Client: Which surface of the bacterial copper resistance protein CopZ does this 85-residue minibinder cover?

The target sequence is MKKNLDFTVVGETKINCAGCEERIGKALKRLPGVEQVQASAQTQQVKVTVDATQTTPHQVRAKLEQLGYDLKPE

The starting binder is SEWFFVLRFRNVSKRKAERIGRAVIATDGEDNVRVIVEQRGSDAIAFVFAKASEKEIRDMIRDFYELAREQLGVEISLLELERLN

Consultant: It covers two helical stretches of CopZ and the loops beside them. The binder's first helix rests Ala23 and Ala26 against target Leu67, and Thr27 against target Arg23 and Lys26. Its second helix surrounds that arginine with Asp63, Glu66, Glu70 and the binder's own Leu67. All structures and binding effects here come from computation, with nothing measured by experiment.

Client: The first trial is E70Q, in the second helix. How does it fare?

Consultant: It is predicted to boost binding greatly. Binder Glu70 lies against target Cys20 and forms a salt bridge with Arg23. The neutral Gln70 instead touches target Thr13 and hydrogen bonds to Tyr69 and the backbone of Lys14, while binder Glu30 loses its hydrogen bond to target Gln66. An amide can donate hydrogen bonds as well as accept them, which may suit this loop. The variant becomes the parent sequence, the best so far, on which new mutations are made.

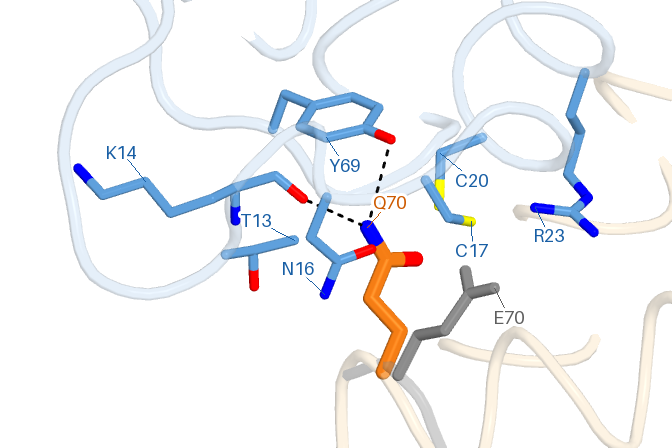
E70Q, with the old side chain gray, the new one orange, and target residues including Thr13, Lys14, Arg23 and Tyr69 blue. Only one of the repeated predictions is pictured each time, with dashes for its possible hydrogen bonds; the discussion ignores those that don't recur across predictions.

Client: What about F5L together with D28Y?

Consultant: The pair scores above the parent sequence, and both are carried forward. Binder position 5, in the first strand, has no stable target contact with either residue. In the first helix, Asp28 gives up a salt bridge to target Lys26, and Tyr28 makes a backbone hydrogen bond with target Arg30. Binder Asp63 also settles against target Arg23, while Gln70 loses its bond to target Tyr69. Position 28 is at the interface, but the two mutations' effects cannot be separated.

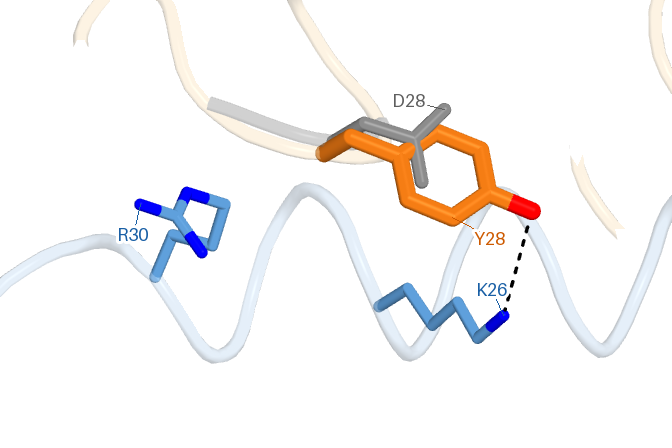
D28Y beside target Lys26 and Arg30.

Client: How do T27R and D59A do together?

Consultant: They rank far worse, and the model cannot place this binder reliably. In the parent sequence, Thr27 lies against target Arg23 and Lys26, while Asp59, in the second helix, has no lasting contact. An arginine could be crowded and repelled between those positive residues, though the loss of the aspartate may also matter.

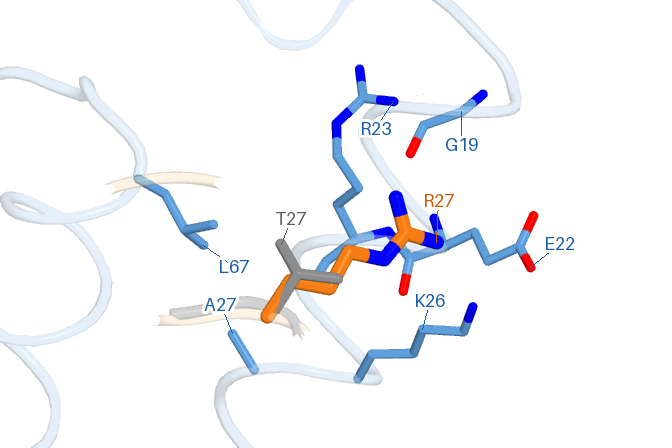
T27R, overlaid on the parent sequence's pose, near target Arg23, Lys26 and Ala27.

Client: And M60I, in the second helix?

Consultant: It scores about level with the parent sequence and is not kept. Neither methionine nor isoleucine engages the target consistently, so this exchange of hydrophobic side chains appears to matter little to the interface.

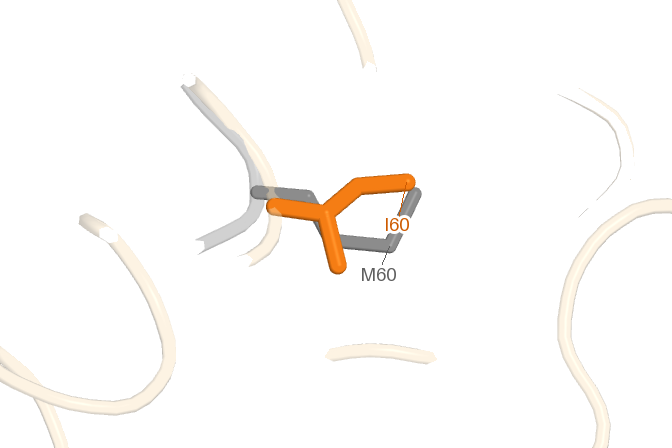
M60I, with no target residue close enough to be drawn.

Client: What happens with G29D, in the loop after the first helix?

Consultant: It is predicted to diminish binding sharply. Binder Gly29 only grazes target Arg30, and Asp29 finds no steady partner. Binder Arg22 loses its backbone hydrogen bond to target Gln66, and Asp63 its packing against target Arg23. New links form, from binder Ala26 to target Lys63 and from binder Asp63 to target Lys26, but evidently do not compensate. Such scattered changes suggest that glycine allows a loop shape that helps seat both helices.

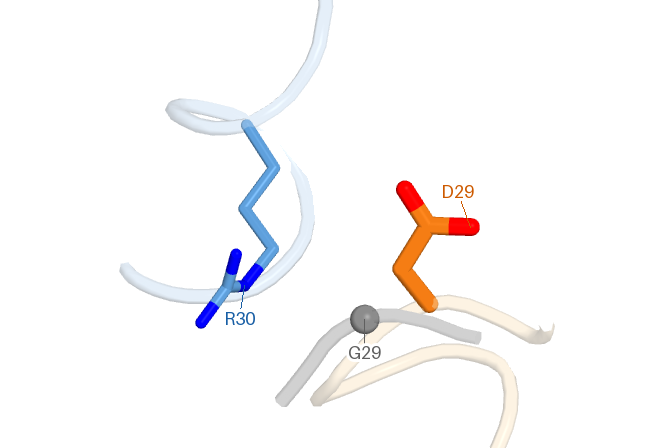
G29D near target Arg30.

Client: How does the binder's L67F mutation compare?

Consultant: It is inferior by the score. Binder Leu67 rests on target Arg23, and phenylalanine keeps that contact while also reaching target Leu67. Binder Glu66 gains packing against the arginine too, but binder Arg62 now comes close to it, positive against positive. The larger ring may shift the second helix at a cost that outweighs the added contact.

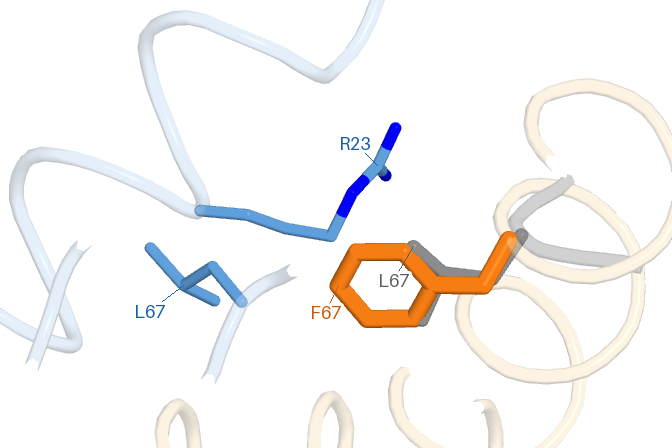
Binder L67F with target Arg23 and Leu67.

Client: What does A26L do in the first helix?

Consultant: It makes the design much less likely to bind, by the model. Binder Ala26 fits against target Gln66 and Leu67, and leucine extends to Lys63 as well. However, binder Arg22 loses its backbone bond to target Gln66, and binder Gln71 leaves target Thr13. The longer side chain probably props apart surfaces that a methyl group lets close.

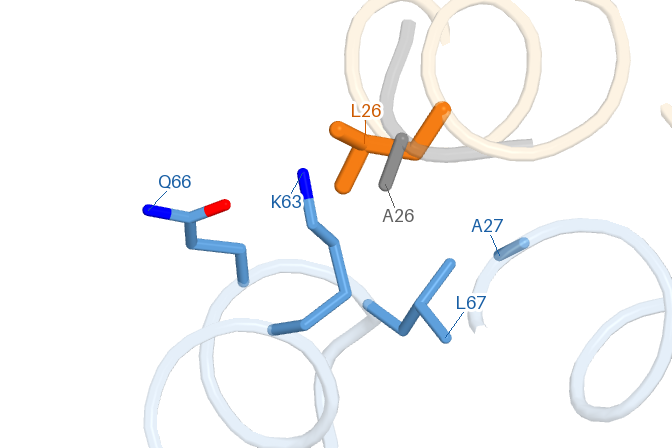
A26L among target Ala27, Lys63, Gln66 and Leu67.

Client: And R22Y, a turn earlier in that helix?

Consultant: The ranking is essentially unchanged, so Arg22 stays. Both residues make the backbone hydrogen bond with target Gln66. A bond through the main chain need not depend on the side chain, which may explain why two such different residues serve equally.

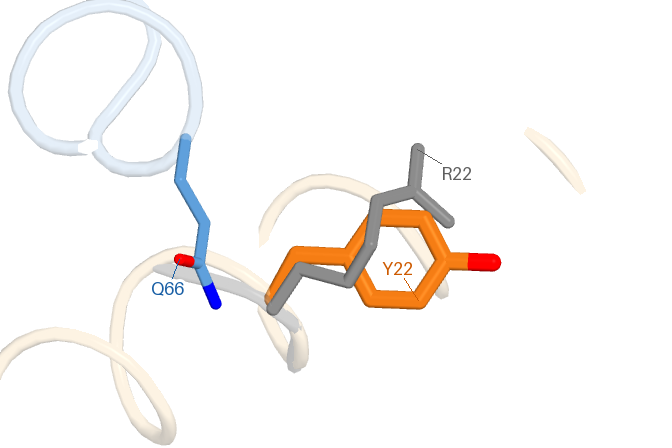
R22Y next to target Gln66.

Client: What comes of the D59Y trial?

Consultant: It scores about the same and is not adopted. Binder position 59 has no persistent target contact as either aspartate or tyrosine, so its charge seems dispensable. That casts suspicion on T27R in the earlier pair, although D59A is not tested alone.

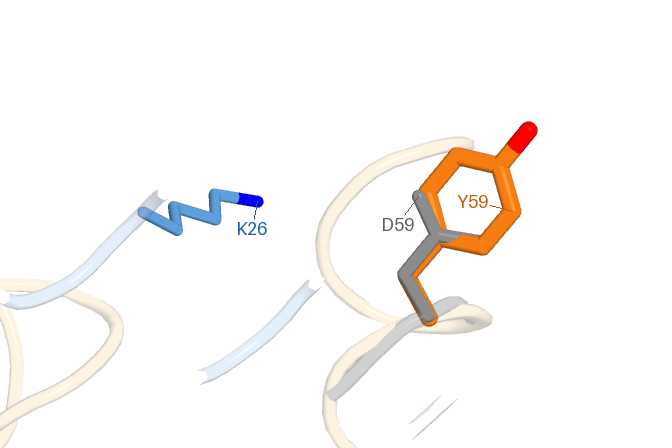
D59Y with target Lys26.

Client: How about E66N, in the second helix?

Consultant: It scores far below the parent sequence. Binder Glu66 forms a salt bridge with target Arg23, whereas the shorter, neutral asparagine hardly reaches it. Binder Asp63 also stops packing against that arginine, and Gln70 loses its bond to the backbone of target Lys14. The charge pair may therefore help hold this whole stretch of helix in place.

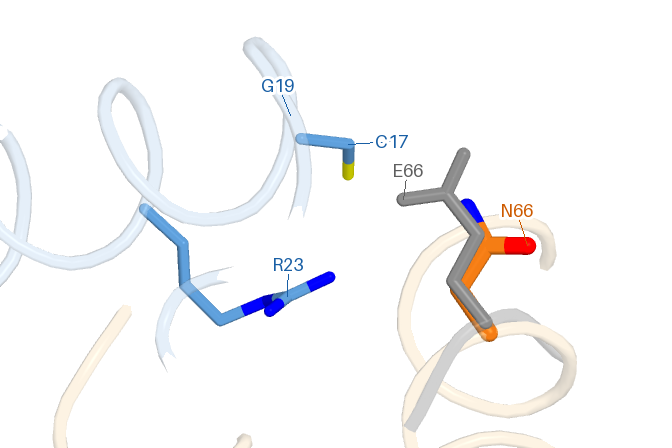
E66N near target Cys17, Gly19 and Arg23.

Client: What if G29W is combined with E66M?

Consultant: The combination ranks far worse, and no dependable bound arrangement emerges. It puts a bulky ring in place of the binder's loop glycine near target Arg30 and removes the acid paired with target Arg23. Either could be harmful, given the other mutations at these positions, but there are no new contacts to show which is responsible.

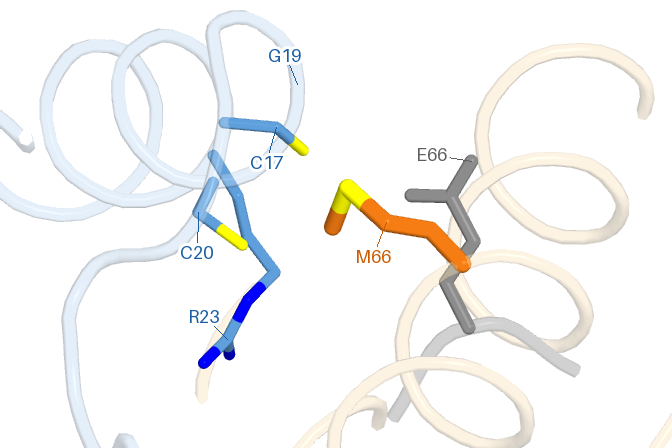
E66M with target Cys17, Gly19, Cys20 and Arg23.

Client: What is the result for T27V?

Consultant: It is superior by the score and joins the parent sequence. Binder Val27 lies against target Arg23 and Lys26, just as threonine does. The two are similar in shape, but valine has a methyl group in place of the hydroxyl. The contact partners alone do not explain the gain; plausibly, a nonpolar surface better suits the hydrocarbon stems of arginine and lysine.

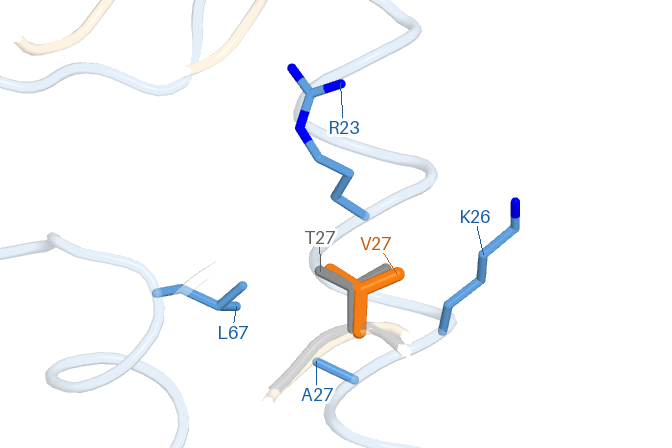
T27V among target Arg23, Lys26, Ala27 and Leu67.

Client: Where does E66D land?

Consultant: It roughly ties with the new parent sequence, which keeps Glu66. Aspartate is one carbon shorter but still forms the salt bridge with target Arg23. Since the similarly sized asparagine scores so poorly, negative charge appears to count for more than length here.

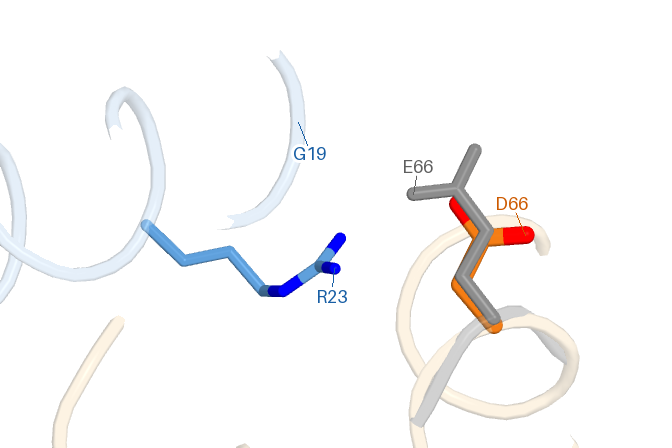
E66D beside target Gly19 and Arg23.

Client: What about A23S, in the binder's first helix?

Consultant: It is predicted to diminish binding. Serine keeps alanine's contact with target Leu67 and adds a hydrogen bond to the backbone of target Gln66, but binder Gln71 loses touch with target Thr13. A hydroxyl must shed water to enter a snug interface, and the new bond may not repay that cost and the lost packing.

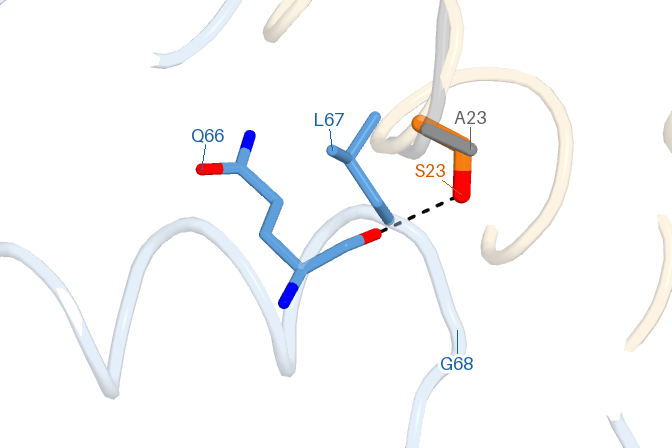
A23S with target Gln66, Leu67 and Gly68.

Client: How do V27E and Y28F fare as a pair?

Consultant: They score below the parent sequence. Binder Glu27 still lies against target Arg23 and Lys26 and adds a salt bridge to the lysine. Phe28 retains the backbone bond with target Arg30 and also touches that lysine. These added contacts do not account for the decline. Partly burying a charge at position 27 may be costly, but losing the tyrosine hydroxyl could contribute too.

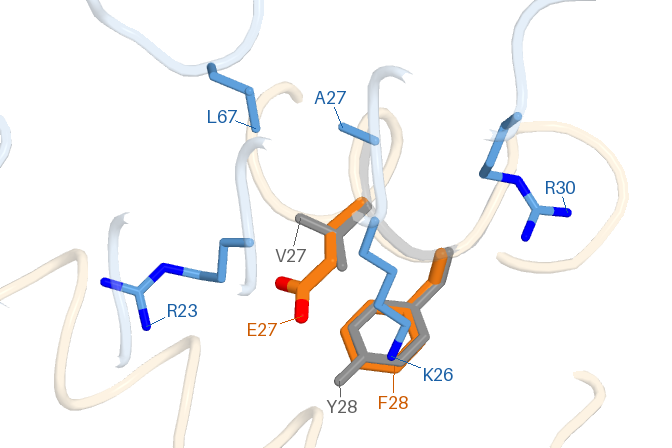
V27E and Y28F near target Arg23, Lys26 and Arg30.

Client: And A23V?

Consultant: By the model, this variant is far less likely to bind. Valine still meets target Leu67, but binder Ala26 lifts away from target Gln66 and Leu67, and binder Arg22 loses its backbone bond to that glutamine. The branched side chain seems to act as a wedge. Together with the serine result, this suggests room for little more than a methyl group.

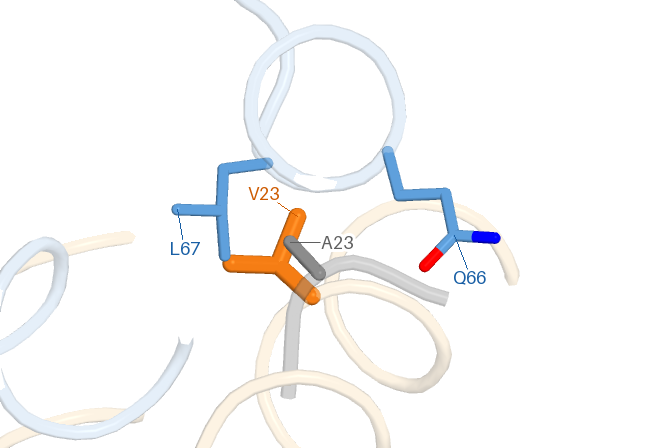
A23V beside target Gln66 and Leu67.

Client: What does D63L do in the second helix?

Consultant: It ranks far worse than the parent sequence. Binder Asp63 both touches target Arg23 and pairs with its charge. Leucine preserves the touch but cannot form the salt bridge, and binder Leu67 loses its own contact with the arginine. Nonpolar packing is apparently no substitute for the acid here.

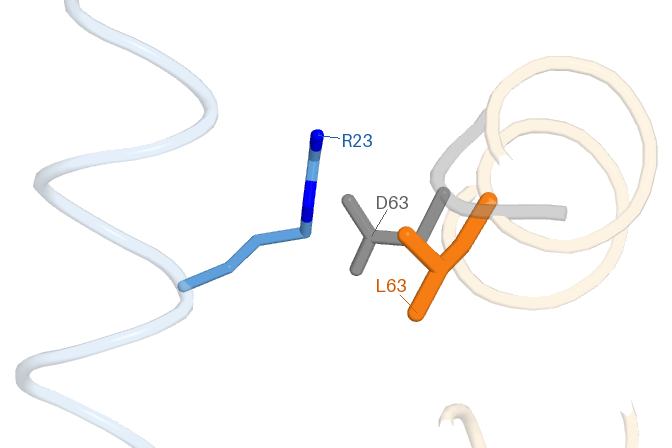
D63L next to target Arg23.

Client: Which design is best overall?

Consultant: The one carrying F5L, T27V, D28Y and E70Q, which scores far above the starting binder. Its interface is confidently predicted, although binder Gln70 hydrogen bonds to target Arg23 in this model, so that glutamine's exact partner is uncertain.

Its sequence is SEWFLVLRFRNVSKRKAERIGRAVIAVYGEDNVRVIVEQRGSDAIAFVFAKASEKEIRDMIRDFYELARQQLGVEISLLELERLN

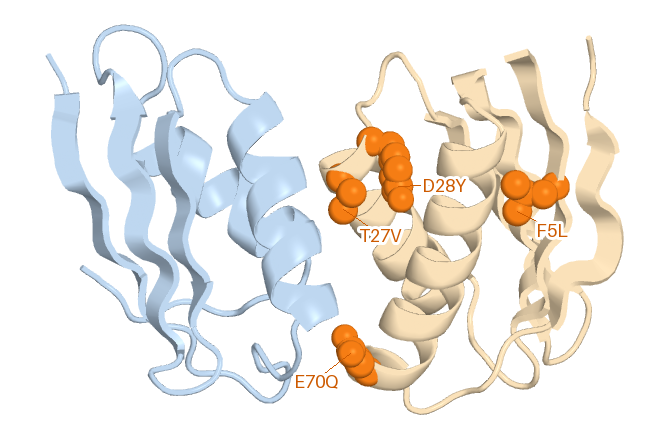
The whole final complex, with the target pale blue, the binder pale orange and the side chains that differ from the start as orange spheres.

Client: So what does this target want from a binder?

Consultant: The predictions favor a binder built around target Arg23, with acids at binder positions 63 and 66, either glutamate or aspartate serving at 66. Nearby on the binder, they prefer leucine to phenylalanine at 67, valine to threonine at 27, and glutamine to glutamate at 70. Against target Gln66 and Leu67, they favor small alanines at binder positions 23 and 26. Backbone hydrogen bonds at binder positions 22 and 28, and Gln71 against target Thr13, complete the interface, while positions 22, 59 and 60 tolerate the single mutations tried.

They argue against removing either acid at the arginine, enlarging either alanine, or replacing the binder's Gly29, and less certainly against a charge at position 27. An added contact is of little predicted value when it unsettles the close fit of the two helices.